# A nanobody against an Arabidopsis Gnk2-homologous domain

The target was a Gnk2-homologous domain of cysteine-rich repeat secretory protein 43 from Arabidopsis thaliana: YLHHKCSNTQGKYKQGSAFEKNLNLVLSTITSIGNFRDGFRYTEEGEDPNNVFVMFQCRGDSYWSKCPPCISTAVSGLRRRCPRNKGAIIWYDQCLLKISSVAS

The starting binder was a nanobody (VHH): DVQLVESGGGLVQPGGSLRLSCAASGFLSRNYAMSWFRQAPGKEREFIGAISGSRKITYYAVSEKGRFTISRDNSKNTLYLQMNSLRPEDTAVYYCAAGRFMSRYMTEEDADYWGQGTLVTVSS

Here is the predicted structure of the unmutated complex.
């Protein structure tokens, strides 16, 4: 763990909301690990105004064996450190994970 | 289940333009990204670009930057590739694909569904 930021401007979501369901789907998808040709993944779920956008980046110098564990660690860390935030980013030595309610 | 069918291929002269379509039938979740690939004779399938389900994010392979435009009409479940300034090197079978996530560069393993391809020939 290096750092995290929770977005104050994107707000929070309620338990059981459409946003939460969409977030759970994208986080499950992003942790469904396959090849990382350039160490980057983007996925999204839902429709306006409940869109969830997720970006994951392994470091360019990360060994392939370190990338999948880092994804799982980042998902757990983000849920713990930015609970119910619609936008957040978390940094680890080997990767970063970003969630957002707006495309970037 | 899911079928992807490309159309719009054909013979075009160098410098010309062509628009390819890919119609999706069956159940395809709106969260699926769609992408274009191509395969020239004797070469591996090459990534062209991808567009997200919301259409808010589009990636292009660096080599195709500026000549090709990807768009998507979710009401018709159709993916488009607008190709301009075509060159003989663009001659290939063009494939539509769909998958749950996208990257700035994708390979065949990243797609869950594939179309049969449509041939584009750029020649005088």
């Amino acid at each position: 763990y290096l750092h995290h930021k929770c977005s104050n401007t994107q707000g929070k979501y309620k338990q059981g909301s459409a946003f939460e369901k969409n977030l759970n789907l994208v986080l499950s998808t992003i942790t469904s690990i396959g090849n990382f040709r350039d160490g980057f993944r983007y996925t999204e779920e839902g429709e306006d105004p409940n869109n969830v956008f997720v970006m994951f980046q392994c470091r360019g110098d990360s060994y392939w064996s370190k990338c999948p564990p880092c994804i799982s660690t980042a998902v757990s860390g983000l849920r713990r450190r930015c609970p119910r935030n619609k936008g957040a980013i978390i940094w680890y030595d080997q990767c970063l994970l970003k969630i957002s309610s707006v495309a970037s | 289940d899911v079928q992807l069918v490309e159309s719009g291929g054909g013979l075009v002269q160098p410098g010309g333009s062509l628009r390819l379509s890919c119609a999706a039938s069956g159940f395809l979740s709106r969260n699926y990204a769609m992408s274009w690939f191509r395969q020239a004779p004797g070469k591996e399938r090459e990534f062209i670009g991808a567009i997200s389900g919301s259409r808010k994010i589009t990636y292009y392979a660096v080599s195709e930057k500026g000549r090709f435009t990807i768009s998507r009409d979710n009401s018709k479940n159709t993916l488009y590739l607008q190709m301009n300034s075509l060159r003989p090197e663009d001659t290939a079978v063009y494939y539509c694909a769909a998958g749950r996530f996208m990257s700035r560069y994708m390979t065949e393993e990243d797609a869950d569904y594939w179309g049969q391809g449509t041939l584009v020939t750029v020649s005088s």

The site centred on the target strand from Phe40 to Glu45, which offered aromatic and charged side chains, and the preceding loop carrying Asn35, Arg37 and Asp38. Both chains are numbered sequentially, without an antibody scheme. All structures, and all effects on binding, were computed rather than measured. Each trial was compared with the baseline, the best design so far.

## CDR3 along the strand

Trial 1 made M102L+Y105E. Binder Met102 had packed against target Tyr42 and paired with its backbone, while Tyr105 touched target Arg37. Predicted binding was essentially unchanged, so the baseline stayed. Leu102 kept both Tyr42 interactions, and Glu105 met target Asp38 through packing and a backbone hydrogen bond, apparently an even exchange.

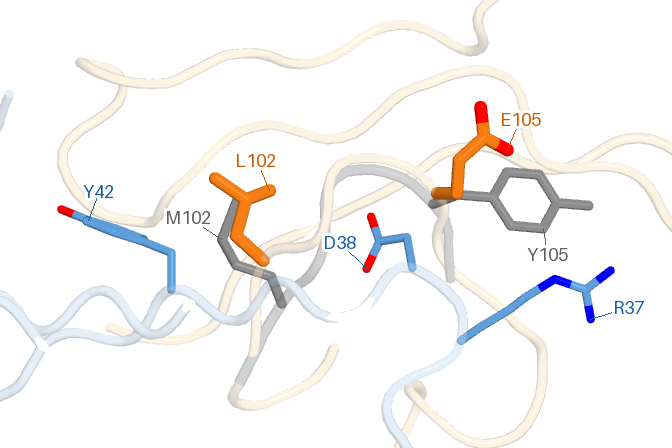
M102L+Y105E beside target Arg37, Asp38 and Tyr42, with old side chains gray, new ones orange and target residues blue. Only one of the repeated predictions is pictured each time, with dashes for its possible hydrogen bonds; only those that persist from model to model count as bonds in the text.

Trial 2 made F101I+R104P. Binder Phe101 had rested on target Arg41, while Arg104 touched target Phe40 and hydrogen-bonded to Gln57. Modelled affinity increased, and this variant became the baseline. Ile101 reached target Thr29 as well as Arg41, whereas Pro104 kept only Phe40. The added packing may have outweighed the lost bond, but neither mutation was tested alone.

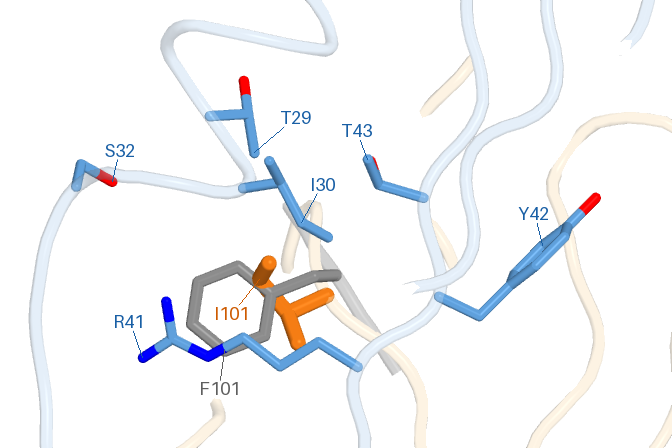
F101I among target Thr29, Arg41 and Tyr42.

## Position 102 and the surrounding loops

Trial 3 made K56G+M102L. Binder Lys56 had lain against target Phe53 and Ala103, and Met102 against target Tyr42. The variant was predicted to bind far worse and was dropped. It could not be placed reliably, leaving no contacts to interpret.

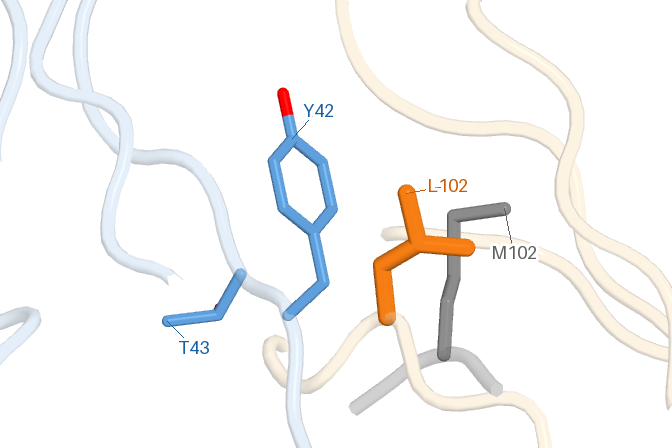
M102L beside target Tyr42 and Thr43.

Trial 4 made N31M+M102G. Binder Asn31, in CDR1, had hydrogen-bonded to target Glu45 and the Gly46 backbone, while Met102 covered target Tyr42. Predicted affinity fell sharply, and the baseline stood. The binding geometry was uncertain. Losing either asparagine's polar amide or the packing side chain at 102 could have been responsible.

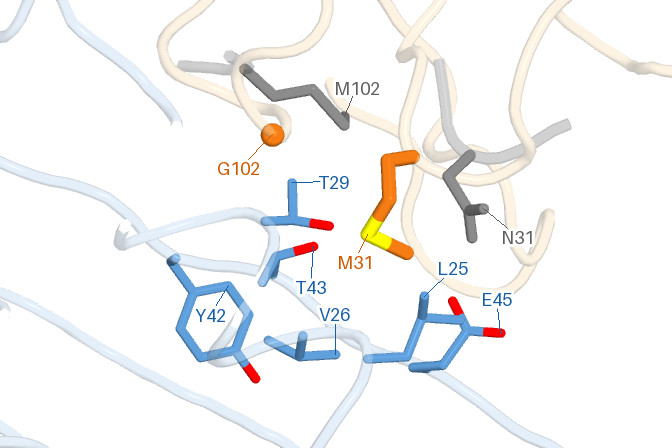
N31M+M102G near target Thr29, Tyr42 and Glu45, with the old binder laid onto the new pose.

Trial 5 made K56L+M102L, again changing the residues facing target Phe53, Ala103 and Tyr42. This variant was much like the baseline in computed binding and was not kept. Leu56 retained the Ala103 contact, and Leu102 held Tyr42. Only position 56 differed from trial 3, implicating glycine there, perhaps through lost packing or a looser CDR2.

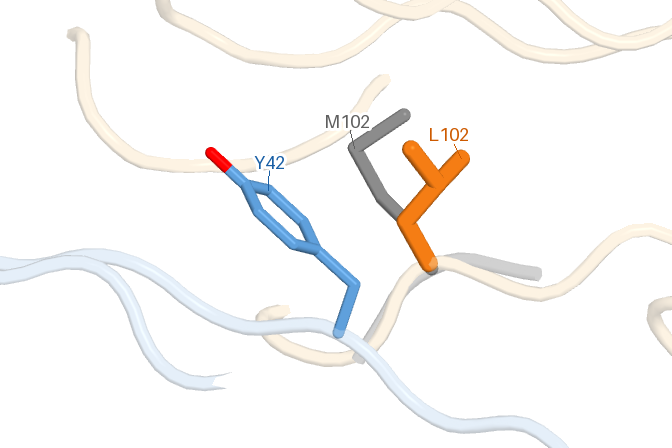
M102L against target Tyr42.

Trial 6 made M102L+Y105R, whose original residues touched target Tyr42 and Asp38, respectively. Binding-wise, the prediction hardly moved, and the baseline remained. Arg105 formed a salt bridge with Asp38 and backbone hydrogen bonds to that loop. CDR2, however, lost contacts with target Glu44 and Phe40, possibly cancelling the benefit.

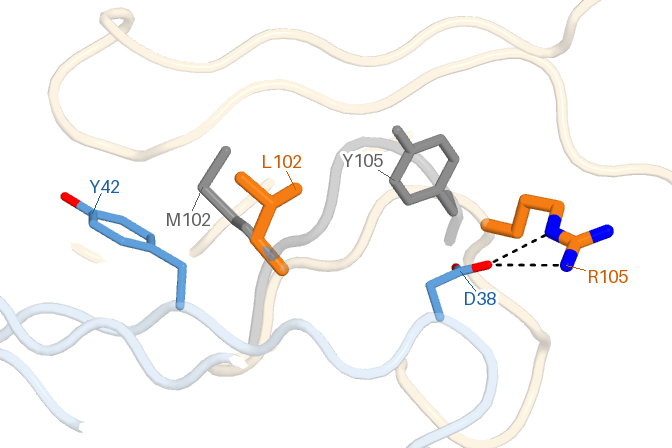
M102L+Y105R beside target Asp38 and Tyr42.

Trial 7 made M102L+P104R, where binder Met102 had met target Tyr42 and Pro104 had met target Phe40. Predicted affinity increased greatly, and both mutations entered the baseline. Arg104, the starting residue, kept Phe40, regained the hydrogen bond to target Gln57, and added packing and a backbone hydrogen bond with target Asp38. Leu102 merely preserved methionine's contacts, so arginine seemed the likelier contributor, although this trial did not isolate it.

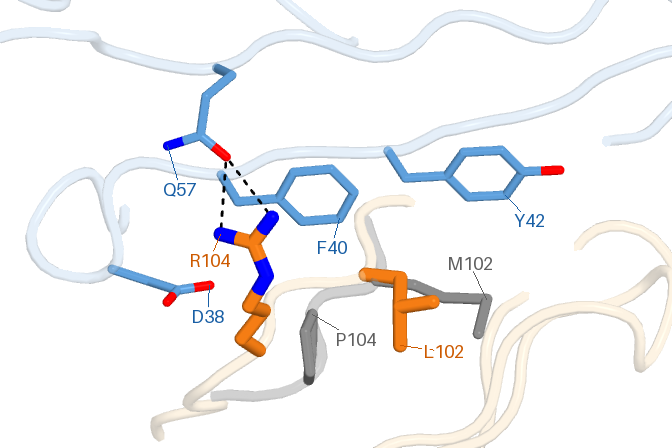
M102L+P104R among target Asp38, Phe40, Tyr42 and Gln57.

## The Asn35–Asp38 loop and the acidic edge

Trial 8 made Y105E alone. Binder Tyr105 had by now packed against target Asp38, with backbone hydrogen bonds to it and Asn35. The variant was expected to bind worse and was set aside. Glu105 kept only the backbone bond to Asp38. The same mutation had been tolerated in trial 1, so its cost probably depended on the contacts tyrosine made in this baseline.

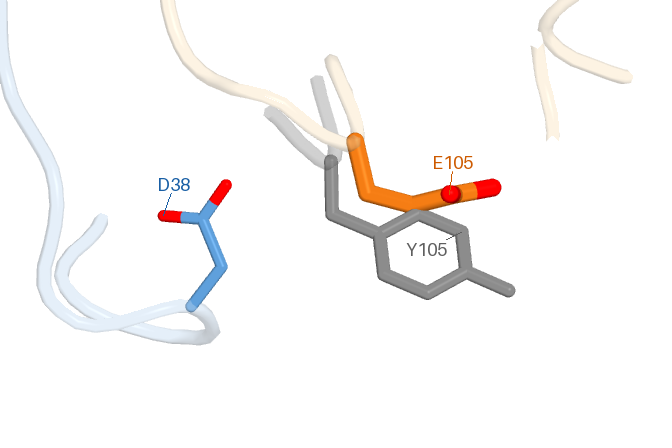
Y105E beside target Asp38.

Trial 9 made S54R+R104P. Binder Ser54 had formed a backbone hydrogen bond with target Glu44, while Arg104 engaged target Asp38, Phe40 and Gln57. Predicted affinity dropped steeply, and neither mutation was kept. The binder shifted: Arg54 formed a salt bridge with target Glu47, but Pro104 retained only Phe40, and binder Tyr105 lost its backbone bonds. A loosened hold on the target loop was a plausible cause.

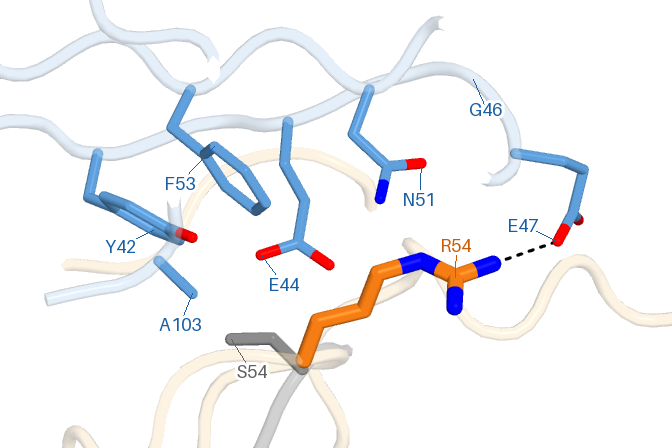
S54R among target Glu44, Glu47 and Phe53.

Trial 10 made I101S+R104V. Binder Ile101 had touched target Thr29 and Arg41, and Arg104 had spanned target Asp38, Phe40 and Gln57. This variant was modelled as a far weaker binder and was discarded. No dependable arrangement emerged. Both replacements were shorter and may have deprived CDR3 of packing.

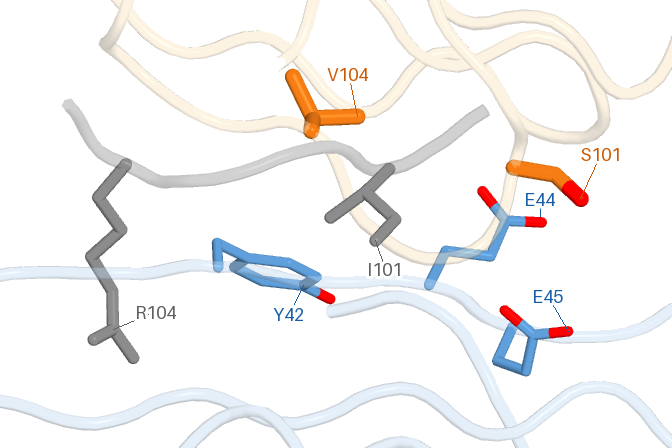
I101S+R104V with target Tyr42, Glu44 and Glu45, the old binder laid onto the new pose.

Trial 11 made R100V+E109Y. Binder Arg100 had contacted target Thr29 and Thr43 and formed a salt bridge with Glu45, while Glu109 hydrogen-bonded to the target's Asn35 backbone. Computed binding was severely impaired, so the baseline held. Val100 kept Thr29 and Thr43 but lacked the salt bridge, and Tyr109 found no lasting partner. Either polar loss could have mattered.

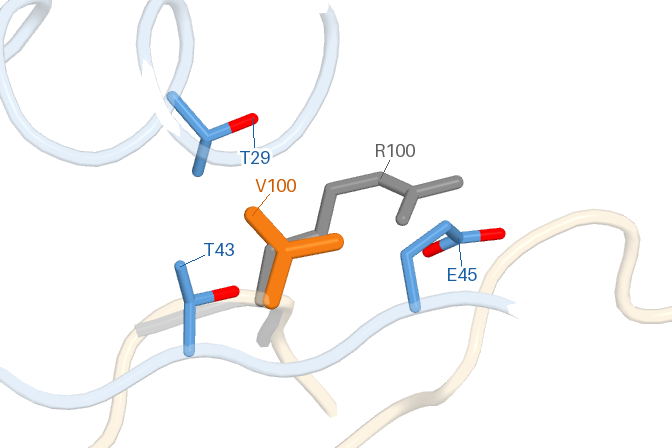
R100V beside target Thr29, Thr43 and Glu45.

## CDR2 beside Tyr42 and Glu44

Trial 12 made S54R alone, replacing the serine that had a backbone bond to target Glu44. Predicted affinity roughly matched the baseline, which was retained. Arg54 preserved that bond and paired with target Glu47, a salt bridge perhaps offset by the cost of shedding water. Comparison with trial 9 pointed to R104P as the damaging mutation there.

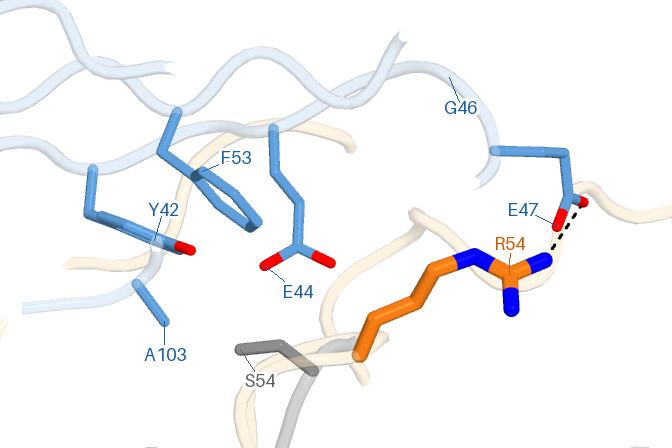
S54R near target Tyr42, Glu44 and Glu47.

Trial 13 made I57L, where binder Ile57 had leaned on target Tyr42. The variant was predicted to bind better and became the baseline. Leu57 touched the same residue, so the contacts did not explain the gain. Its different branching may have fitted the ring more comfortably.

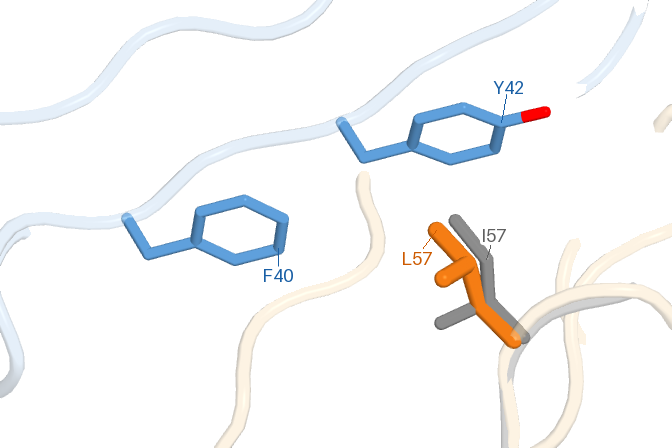
I57L beside target Phe40 and Tyr42.

## The flanks of the strand

Trial 14 made I101M+E109K. Binder Ile101 had contacted target Thr29 and Arg41, and Glu109 had contacted target Gly34 and Asn35. Predicted affinity went down, and the pair was dropped. Met101 additionally reached target Ile30 and Ile33, but Lys109 sat near the positive target Arg37. Repulsion and lost hydrogen bonds to Asn35 may have outweighed the extra packing.

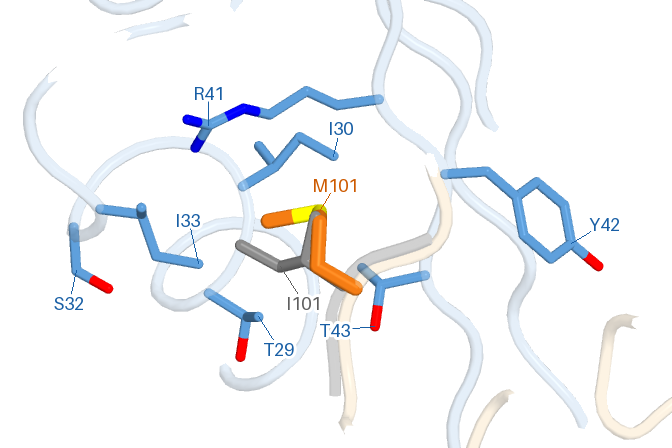
I101M among target Thr29, Ile30, Ile33 and Arg41.

Trial 15 made N31K+E109Y. Binder Asn31 had hydrogen-bonded to target Glu44 and Gly46, and Glu109 to target Asn35. This variant was a weaker binder in the prediction and was not adopted. Lys31 formed a salt bridge with Glu44, while Tyr109 again made no stable contact. Every variant replacing Glu109 had fared worse, suggesting its loop contact mattered, though it was never changed alone.

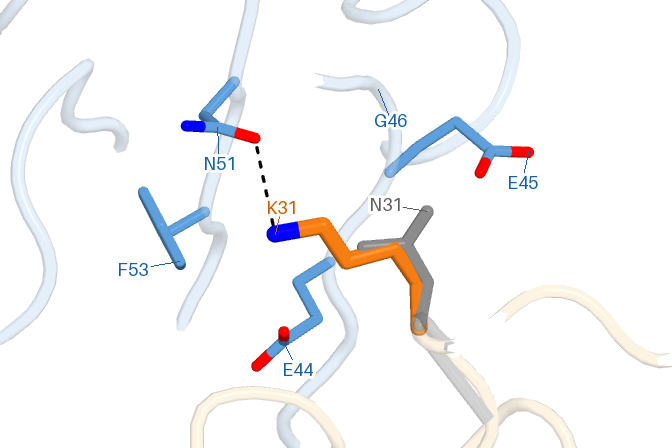
N31K near target Glu44, Glu45 and Asn51.

Trial 16 made N31H, replacing the asparagine that lay along target Glu44, Glu45 and Gly46. Binding-wise, the variant was computed to be about the same, leaving the baseline in place. His31 preserved both hydrogen bonds, so its polar ring apparently substituted for the amide.

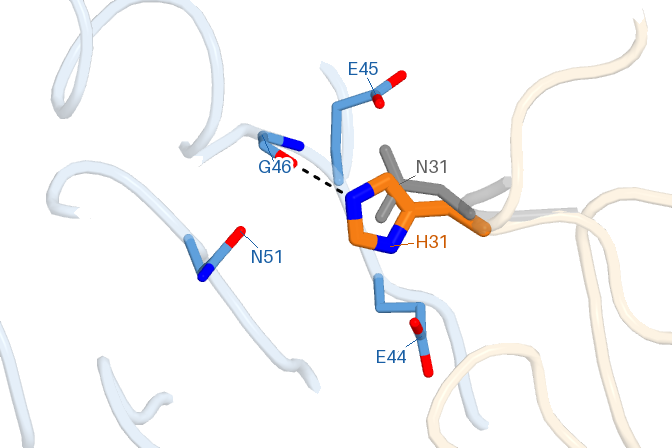
N31H beside target Glu44, Glu45 and Gly46.

Trial 17 made L57Y at the binder's CDR2 contact with target Tyr42. Modelled affinity was level with the baseline, and leucine stayed. Tyr57 touched target Phe40 as well as Tyr42, suggesting room for a ring but little benefit from one.

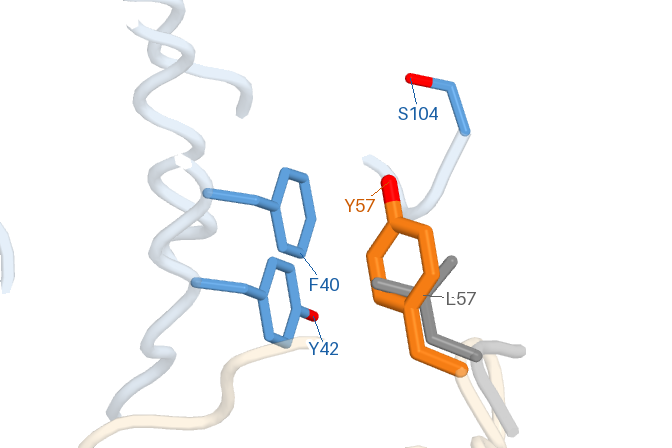
L57Y among target Phe40, Tyr42 and Ser104.

## The whole interface

The best design carried I57L+F101I+M102L and was predicted to bind far better than the start: DVQLVESGGGLVQPGGSLRLSCAASGFLSRNYAMSWFRQAPGKEREFIGAISGSRKLTYYAVSEKGRFTISRDNSKNTLYLQMNSLRPEDTAVYYCAAGRILSRYMTEEDADYWGQGTLVTVSS

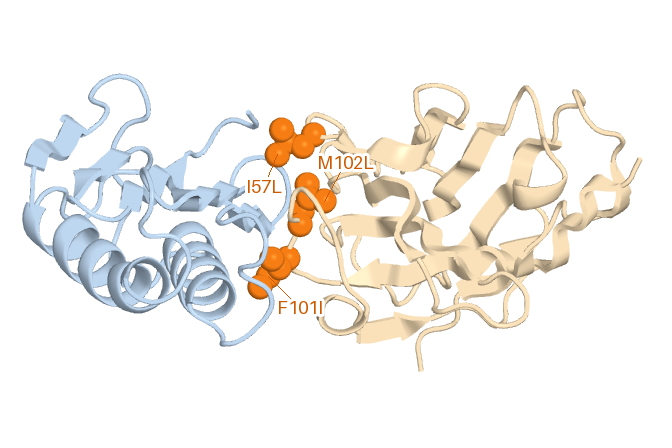
The final complex, with the target pale blue, the binder pale orange and the I57L+F101I+M102L side chains as orange spheres.

The predictions favored hydrophobic packing along the target strand, bordered by polar contacts. Target Tyr42 suited leucine or tyrosine at binder position 57, and leucine or methionine at 102, where the backbones paired. Binder Ile101 linked target Thr29 and Arg41, while long, polar Arg104 reached target Asp38, Phe40 and Gln57. At the edges, the favored designs faced the target's Glu44 and Glu45 with asparagine or histidine at 31 and arginine at 100, and its Asn35 loop with Tyr105 and Glu109.

The predictions disfavored glycine at binder position 56, proline in place of Arg104 and, in the later baseline, glutamate at 105. Paired mutations also cautioned against small residues at 100, 101, 102 or 104, and against lysine or tyrosine at 109. An added salt bridge was not enough to raise predicted affinity.